# A nanobody against a Bacillus beta strand repeat protein

The binder covers a patch of short strands and connecting loops on a DUF4097 family beta strand repeat-containing protein from Bacillus. This surface mixes exposed backbone with greasy, acidic and basic side chains.

Target sequence: MNYKTTSGDIDLLQDNQNEEIDIVTTSGSVSVEYQKEPASLAVDFQADSGDASVNLDQILYKEKSEHRIVGYVGDSGISNHLKVRTTSGDIELN

Starting nanobody: QVQLQESGGGLVQAGGSLRLSCAASGNISSVNQYGWYRQAPGKEREFVAGINRRGTLYADSVKGRFTISRDNAKNTVYLQMNSLKPEDTAVYYCAAFTRSPRGDYWGQGTQVTVSS

All structures and binding outcomes here come from computation, not experiment. Residues are numbered sequentially along each chain, without an antibody numbering scheme. Each step makes substitutions in the running best nanobody and is compared with it.

## CDR2 and CDR3 at either end of the patch

Problem: What does G50N+L57P in CDR2, with D104R in CDR3, do to the starting design?

Solution: Predicted binding is much weaker, and no reliable pose emerges. Binder Leu57 originally rests against target Leu60, Lys62 and Tyr72. Proline may disrupt that fit, though the other substitutions could also be responsible.

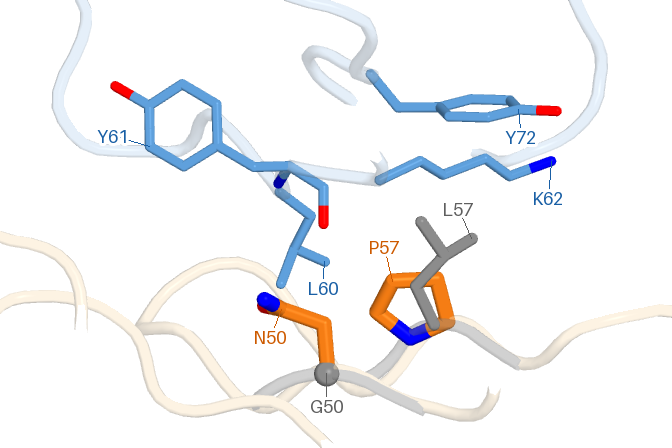
L57P+G50N, overlaid on the earlier pose near target Leu60, Lys62 and Tyr72, with old side chains gray, new ones orange and target residues blue. Only one of the repeated predictions is pictured each time, with dashes for its possible hydrogen bonds; the discussion ignores those that don't recur across predictions.

Problem: How does G50I+R54K+R102Y fare?

Solution: Predicted affinity is far lower, with the binder's placement uncertain. Tyrosine cannot reproduce binder Arg102's salt bridges to target Asp51 and Glu66, and isoleucine may crowd the spot where binder Gly50 grazes target Leu60.

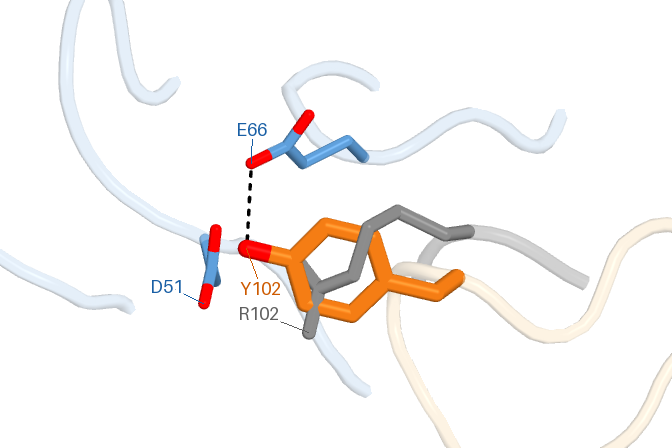
R102Y beside target Asp51 and Glu66.

Problem: What about F97L+R102Y, both in CDR3?

Solution: The predicted effect is negative. Binder Leu97 keeps phenylalanine's contacts with target Tyr61 and Lys64, and binder Asp104 gains a salt bridge to that lysine. Binder Tyr102 hydrogen-bonds to target Asp51, probably a poor exchange for arginine's charge pairing.

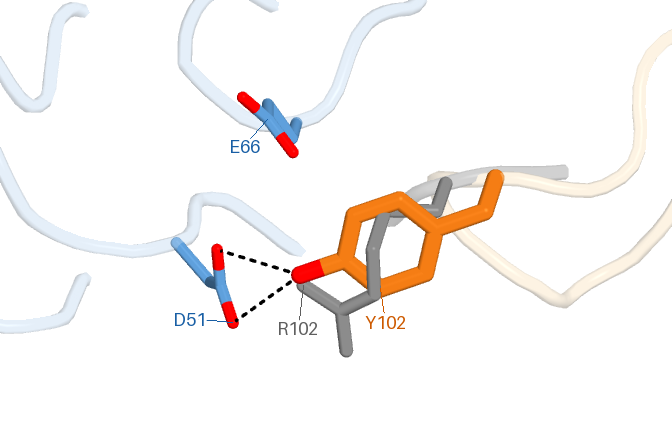
R102Y with target Asp51 and Glu66.

Problem: What follows from R54K+G103S?

Solution: The pair is predicted to destabilize the complex greatly. Binder Lys54 still meets target Gln58, and binder Ser103, like glycine, only brushes target Lys64, so the contacts leave the drop unexplained.

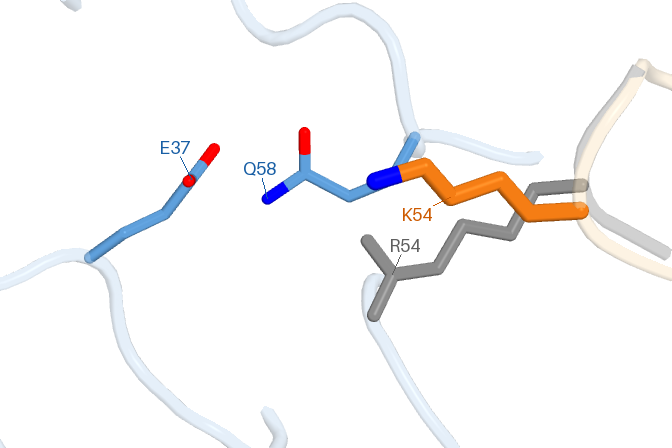
R54K near target Glu37 and Gln58.

Problem: How does N52F+G103W compare?

Solution: It is expected to hurt badly, and gives no dependable pose. Binder Asn52 hydrogen-bonds to the backbone of target Gln58 and Ile59, which a phenyl ring cannot do. Tryptophan in place of glycine may also strain CDR3.

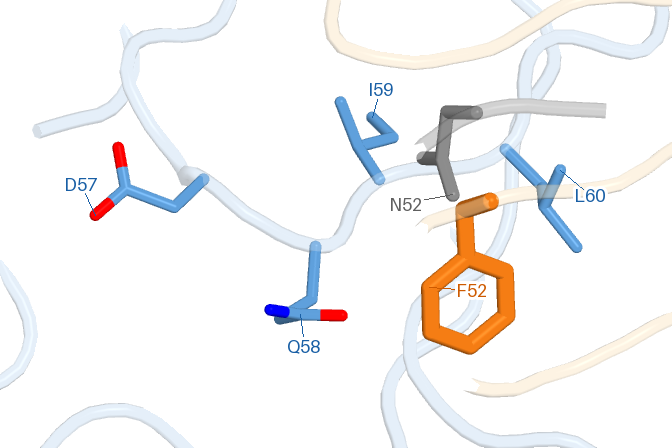
N52F beside target Asp57, Gln58, Ile59 and Leu60.

## The loops around target Leu60 and Tyr61

Problem: What happens with Q33F in CDR1 and F97W in CDR3?

Solution: Predicted binding weakens sharply, leaving the pose unresolved. Binder Gln33 and Phe97 both contact target Tyr61, with the glutamine also bonding to its backbone. Enlarging both may overcrowd this spot.

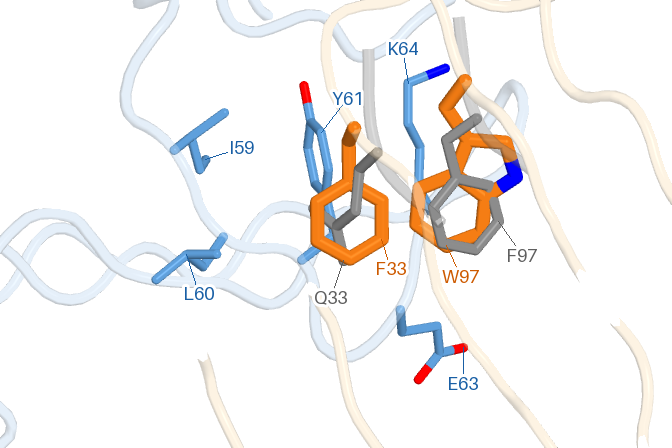
Q33F+F97W around target Leu60, Tyr61 and Lys64.

Problem: What is the effect of G50R+G55S+R102K?

Solution: The predicted effect is strongly negative, with no trustworthy pose. Lysine retains binder Arg102's charge, but both replaced glycines skim target Leu60. Every substitution tried at binder position 50 accompanies a lost pose, suggesting limited room, although none is tested alone.

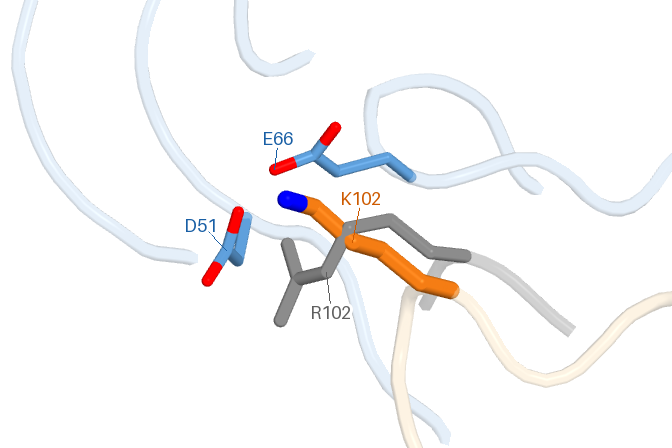
R102K near target Asp51 and Glu66.

Problem: What comes of R54D+R99N?

Solution: Predicted affinity is higher, and this becomes the running best. Binder Asp54 keeps the contact with target Gln58. Binder Asn99 gives up arginine's salt bridge to target Asp57, instead touching target Val54 and hydrogen-bonding to target Tyr61. Shedding positive charge may suit this acid-rich target, but neither substitution is isolated.

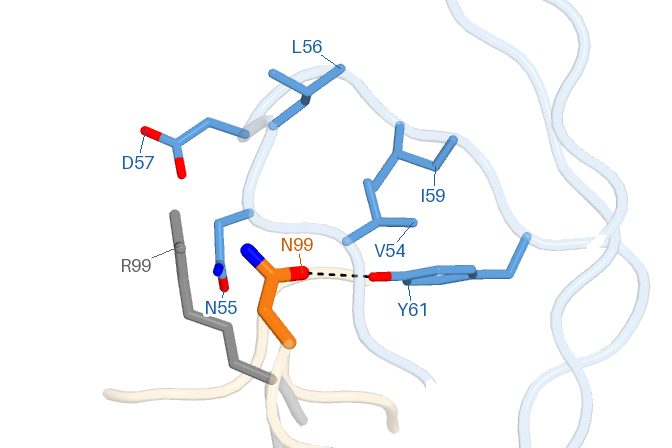
R99N among target Val54, Asp57 and Tyr61.

Problem: How does D54Y+G55P+L57I, all in CDR2, perform?

Solution: Predicted binding is weaker. Binder Ile57 keeps leucine's partners and binder Pro55 leans on target Leu60. However, binder Tyr54 finds no lasting contact and binder Asn52 loses its bond to target Gln58, perhaps because proline reshapes the loop.

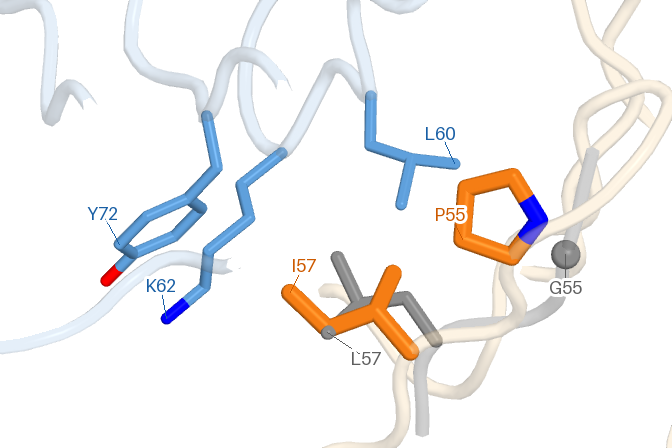
L57I+G55P beside target Leu60, Lys62 and Tyr72.

Problem: Where does N32H+T98S leave the design?

Solution: Predicted affinity is essentially unchanged, so the running best stays. Binder His32 sits closer against target Asp57, Ile59 and Tyr61 than asparagine does, and bonds to the Ile59 backbone. Binder Asn52 loses its bond to target Gln58, possibly offsetting this. Binder Ser98 preserves threonine's backbone bond to target Lys64.

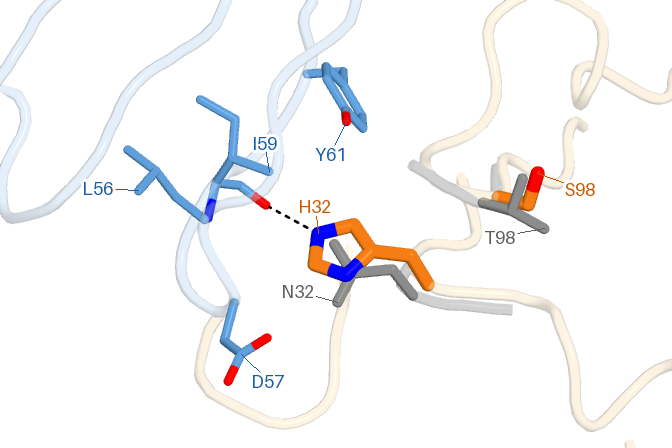
N32H+T98S near target Asp57, Ile59 and Tyr61.

## The CDR3 turn beside target Lys64 and Glu66

Problem: What does G55K+P101D do?

Solution: It is predicted to destabilize the complex severely, and no convincing pose forms. Binder Pro101 nestles against target Asp51, Ser53 and Glu66, where aspartate would face two like charges.

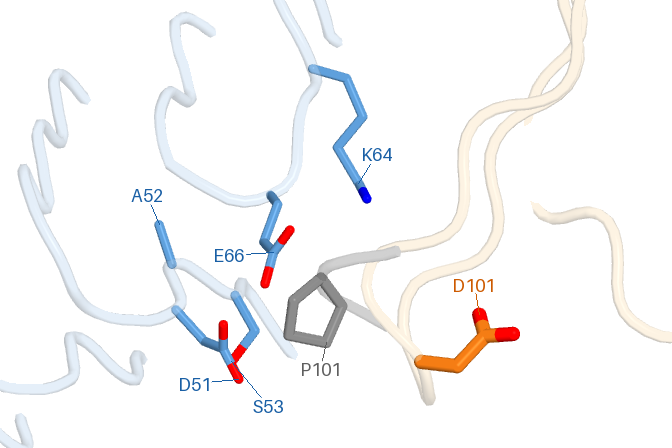
P101D, overlaid on the earlier pose, near target Asp51, Ser53 and Glu66.

Problem: And L57Y+P101D?

Solution: Predicted affinity is again much lower, without a reliable pose. The shared aspartate points to repulsion or loss of proline's rigidity, though tyrosine could also overfill binder Leu57's place against target Leu60, Lys62 and Tyr72.

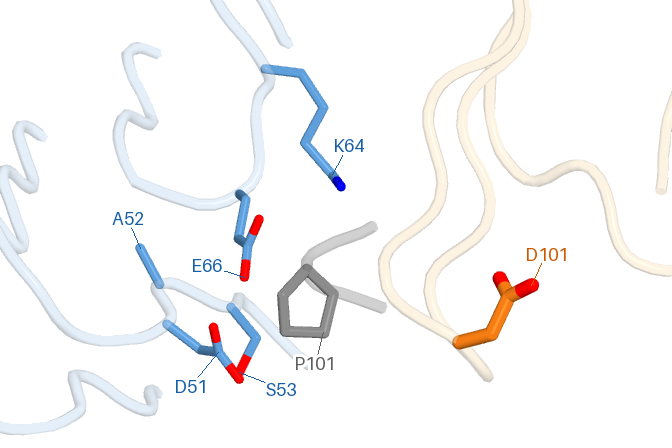
P101D, placed on the earlier pose, beside target Asp51, Lys64 and Glu66.

Problem: What results from T98D+D104Q?

Solution: The predicted effect is about neutral, and neither is kept. Binder Asp98 retains the bond to target Lys64, which uses the binder's main chain. Binder Gln104 makes fuller contact with target Lys64 and Ser65, to no evident benefit.

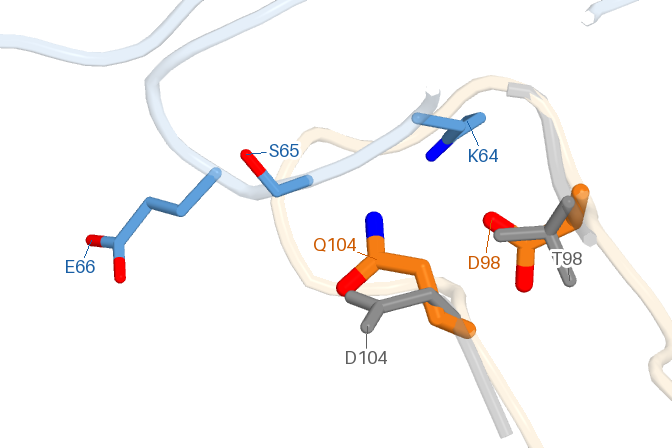
D104Q+T98D near target Lys64, Ser65 and Glu66.

Problem: How does T98V+N99P+P101A turn out?

Solution: Predicted binding is far weaker, and the pose is uncertain. Proline cannot supply binder Asn99's side-chain hydrogen bonding near target Tyr61, and moving the loop's proline may distort the backbone that holds target Lys64.

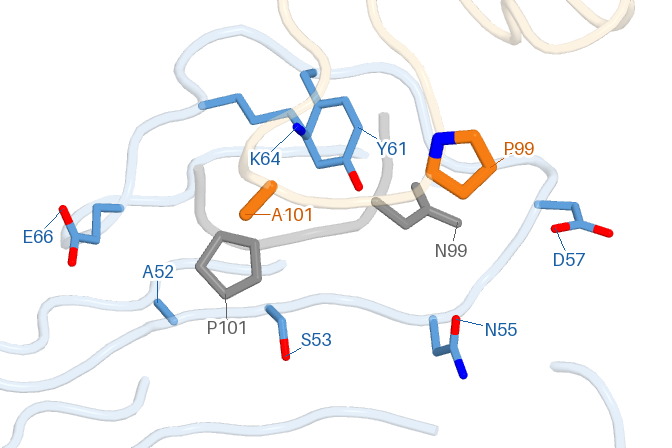
P101A+N99P near target Ser53, Tyr61, Lys64 and Glu66.

Problem: What about R53V in CDR2 with S100G in CDR3?

Solution: Together they are expected to hurt considerably. Neither residue at binder position 53 holds the target, and binder Gly100 keeps serine's backbone bond to target Lys64. Yet binder Pro101 loses its packing and backbone bond with target Glu66, suggesting that glycine loosens the turn.

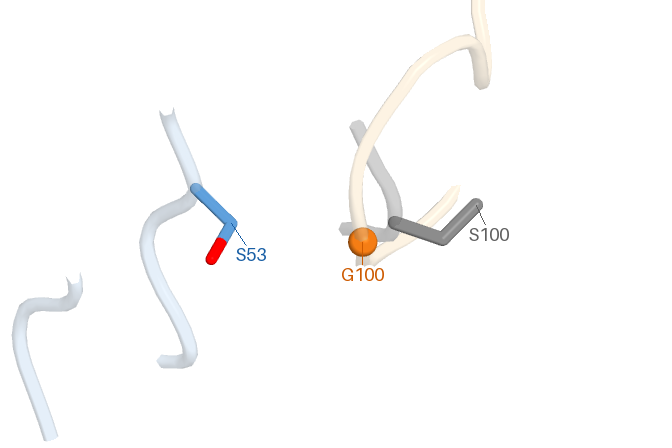
S100G beside target Ser53.

## The stretch from target Asp57 to Lys64

Problem: What is the effect of D54Y+F97L+T98S?

Solution: Predicted binding is stronger, making this the running best. Binder Tyr54 now lies against target Asp57 and Gln58, while binder Leu97 and Ser98 maintain their predecessors' contacts. Binder Asp104 gains a salt bridge to target Lys64, as in the earlier F97L variant, so leucine may make room for it. The gain comes despite losing the bond from binder Asn52 to target Gln58 and the salt bridge from binder Arg102 to target Glu66. Each substitution has appeared before without an improvement, so context evidently matters.

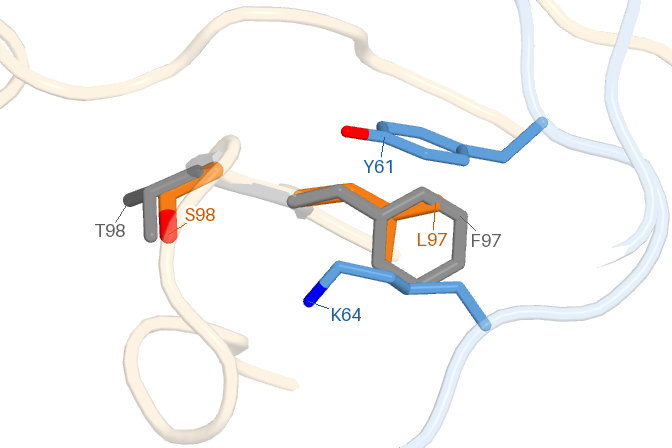
F97L+T98S against target Tyr61 and Lys64.

Problem: What does Q33W+I51V do?

Solution: Predicted affinity is lower. Binder Trp33 keeps glutamine's contacts, and binder Asn99 gains a bond to the backbone of target Leu56. However, binder Val51, Asn52 and Leu57 lose touch with target Leu60, and binder Asn32 loses a backbone partner, target Ile59. The bulky ring may push its neighbours away.

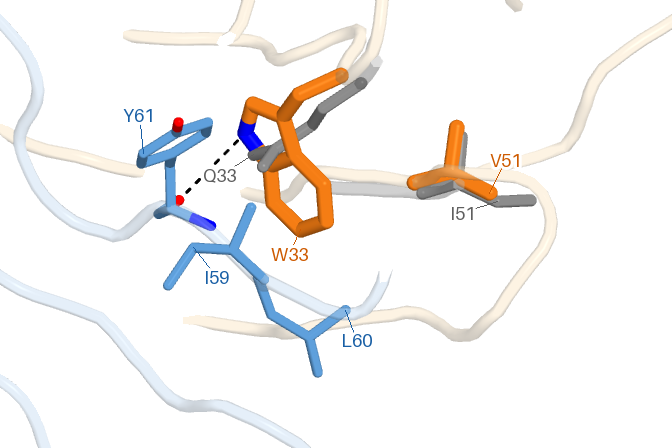
Q33W+I51V near target Ile59, Leu60 and Tyr61.

Problem: How does S98F+D104W fare?

Solution: The predicted effect is negative. Binder Trp104 trades the salt bridge with target Lys64 for a bond to its backbone, while binder positions 98 and 100 lose their bonds to that lysine. Binder Asn32 and Asn99 also lose hydrogen bonds, suggesting that the large rings displace the loops.

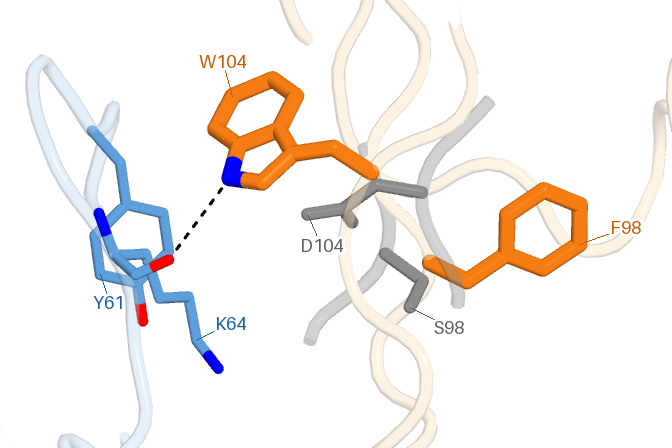
D104W+S98F near target Tyr61 and Lys64, with the old binder overlaid on the new pose.

## The whole interface

The best design comes from D54Y+F97L+T98S and differs from the start by R54Y+F97L+T98S+R99N. Its predicted affinity is higher, and its interface is confidently modelled.

Final nanobody: QVQLQESGGGLVQAGGSLRLSCAASGNISSVNQYGWYRQAPGKEREFVAGINRYGTLYADSVKGRFTISRDNAKNTVYLQMNSLKPEDTAVYYCAALSNSPRGDYWGQGTQVTVSS

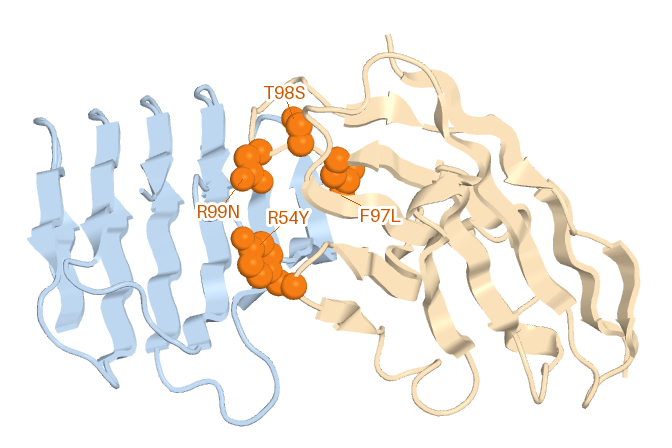
The final complex, with the target pale blue, the binder pale orange and side chains that differ from the start as orange spheres.

The predictions favor hydrogen bonds to the target's exposed backbone: binder Asn32 and Asn52 to Ile59, Gln33 to Tyr61, and framework Tyr37 to Lys62. Binder Ser98 and Ser100 use their own backbone to hold target Lys64, and the short, polar Asn99 bonds to target Tyr61.

Moderate hydrophobic side chains suit the middle, with binder Leu57 against target Leu60 and Tyr72, and binder Leu97 against target Tyr61. Framework Phe47 covers target Lys62, and binder Tyr54 fits at the edge by target Gln58. Charges pair binder Arg102 with target Asp51 and binder Asp104 with target Lys64, while binder Pro101 sits beside target Glu66.

The predictions disfavor an acid at binder position 101, large rings at 33 or 98, and replacing binder Gly50, Ser100 or Arg102. Since every step combines substitutions, these preferences remain inferences.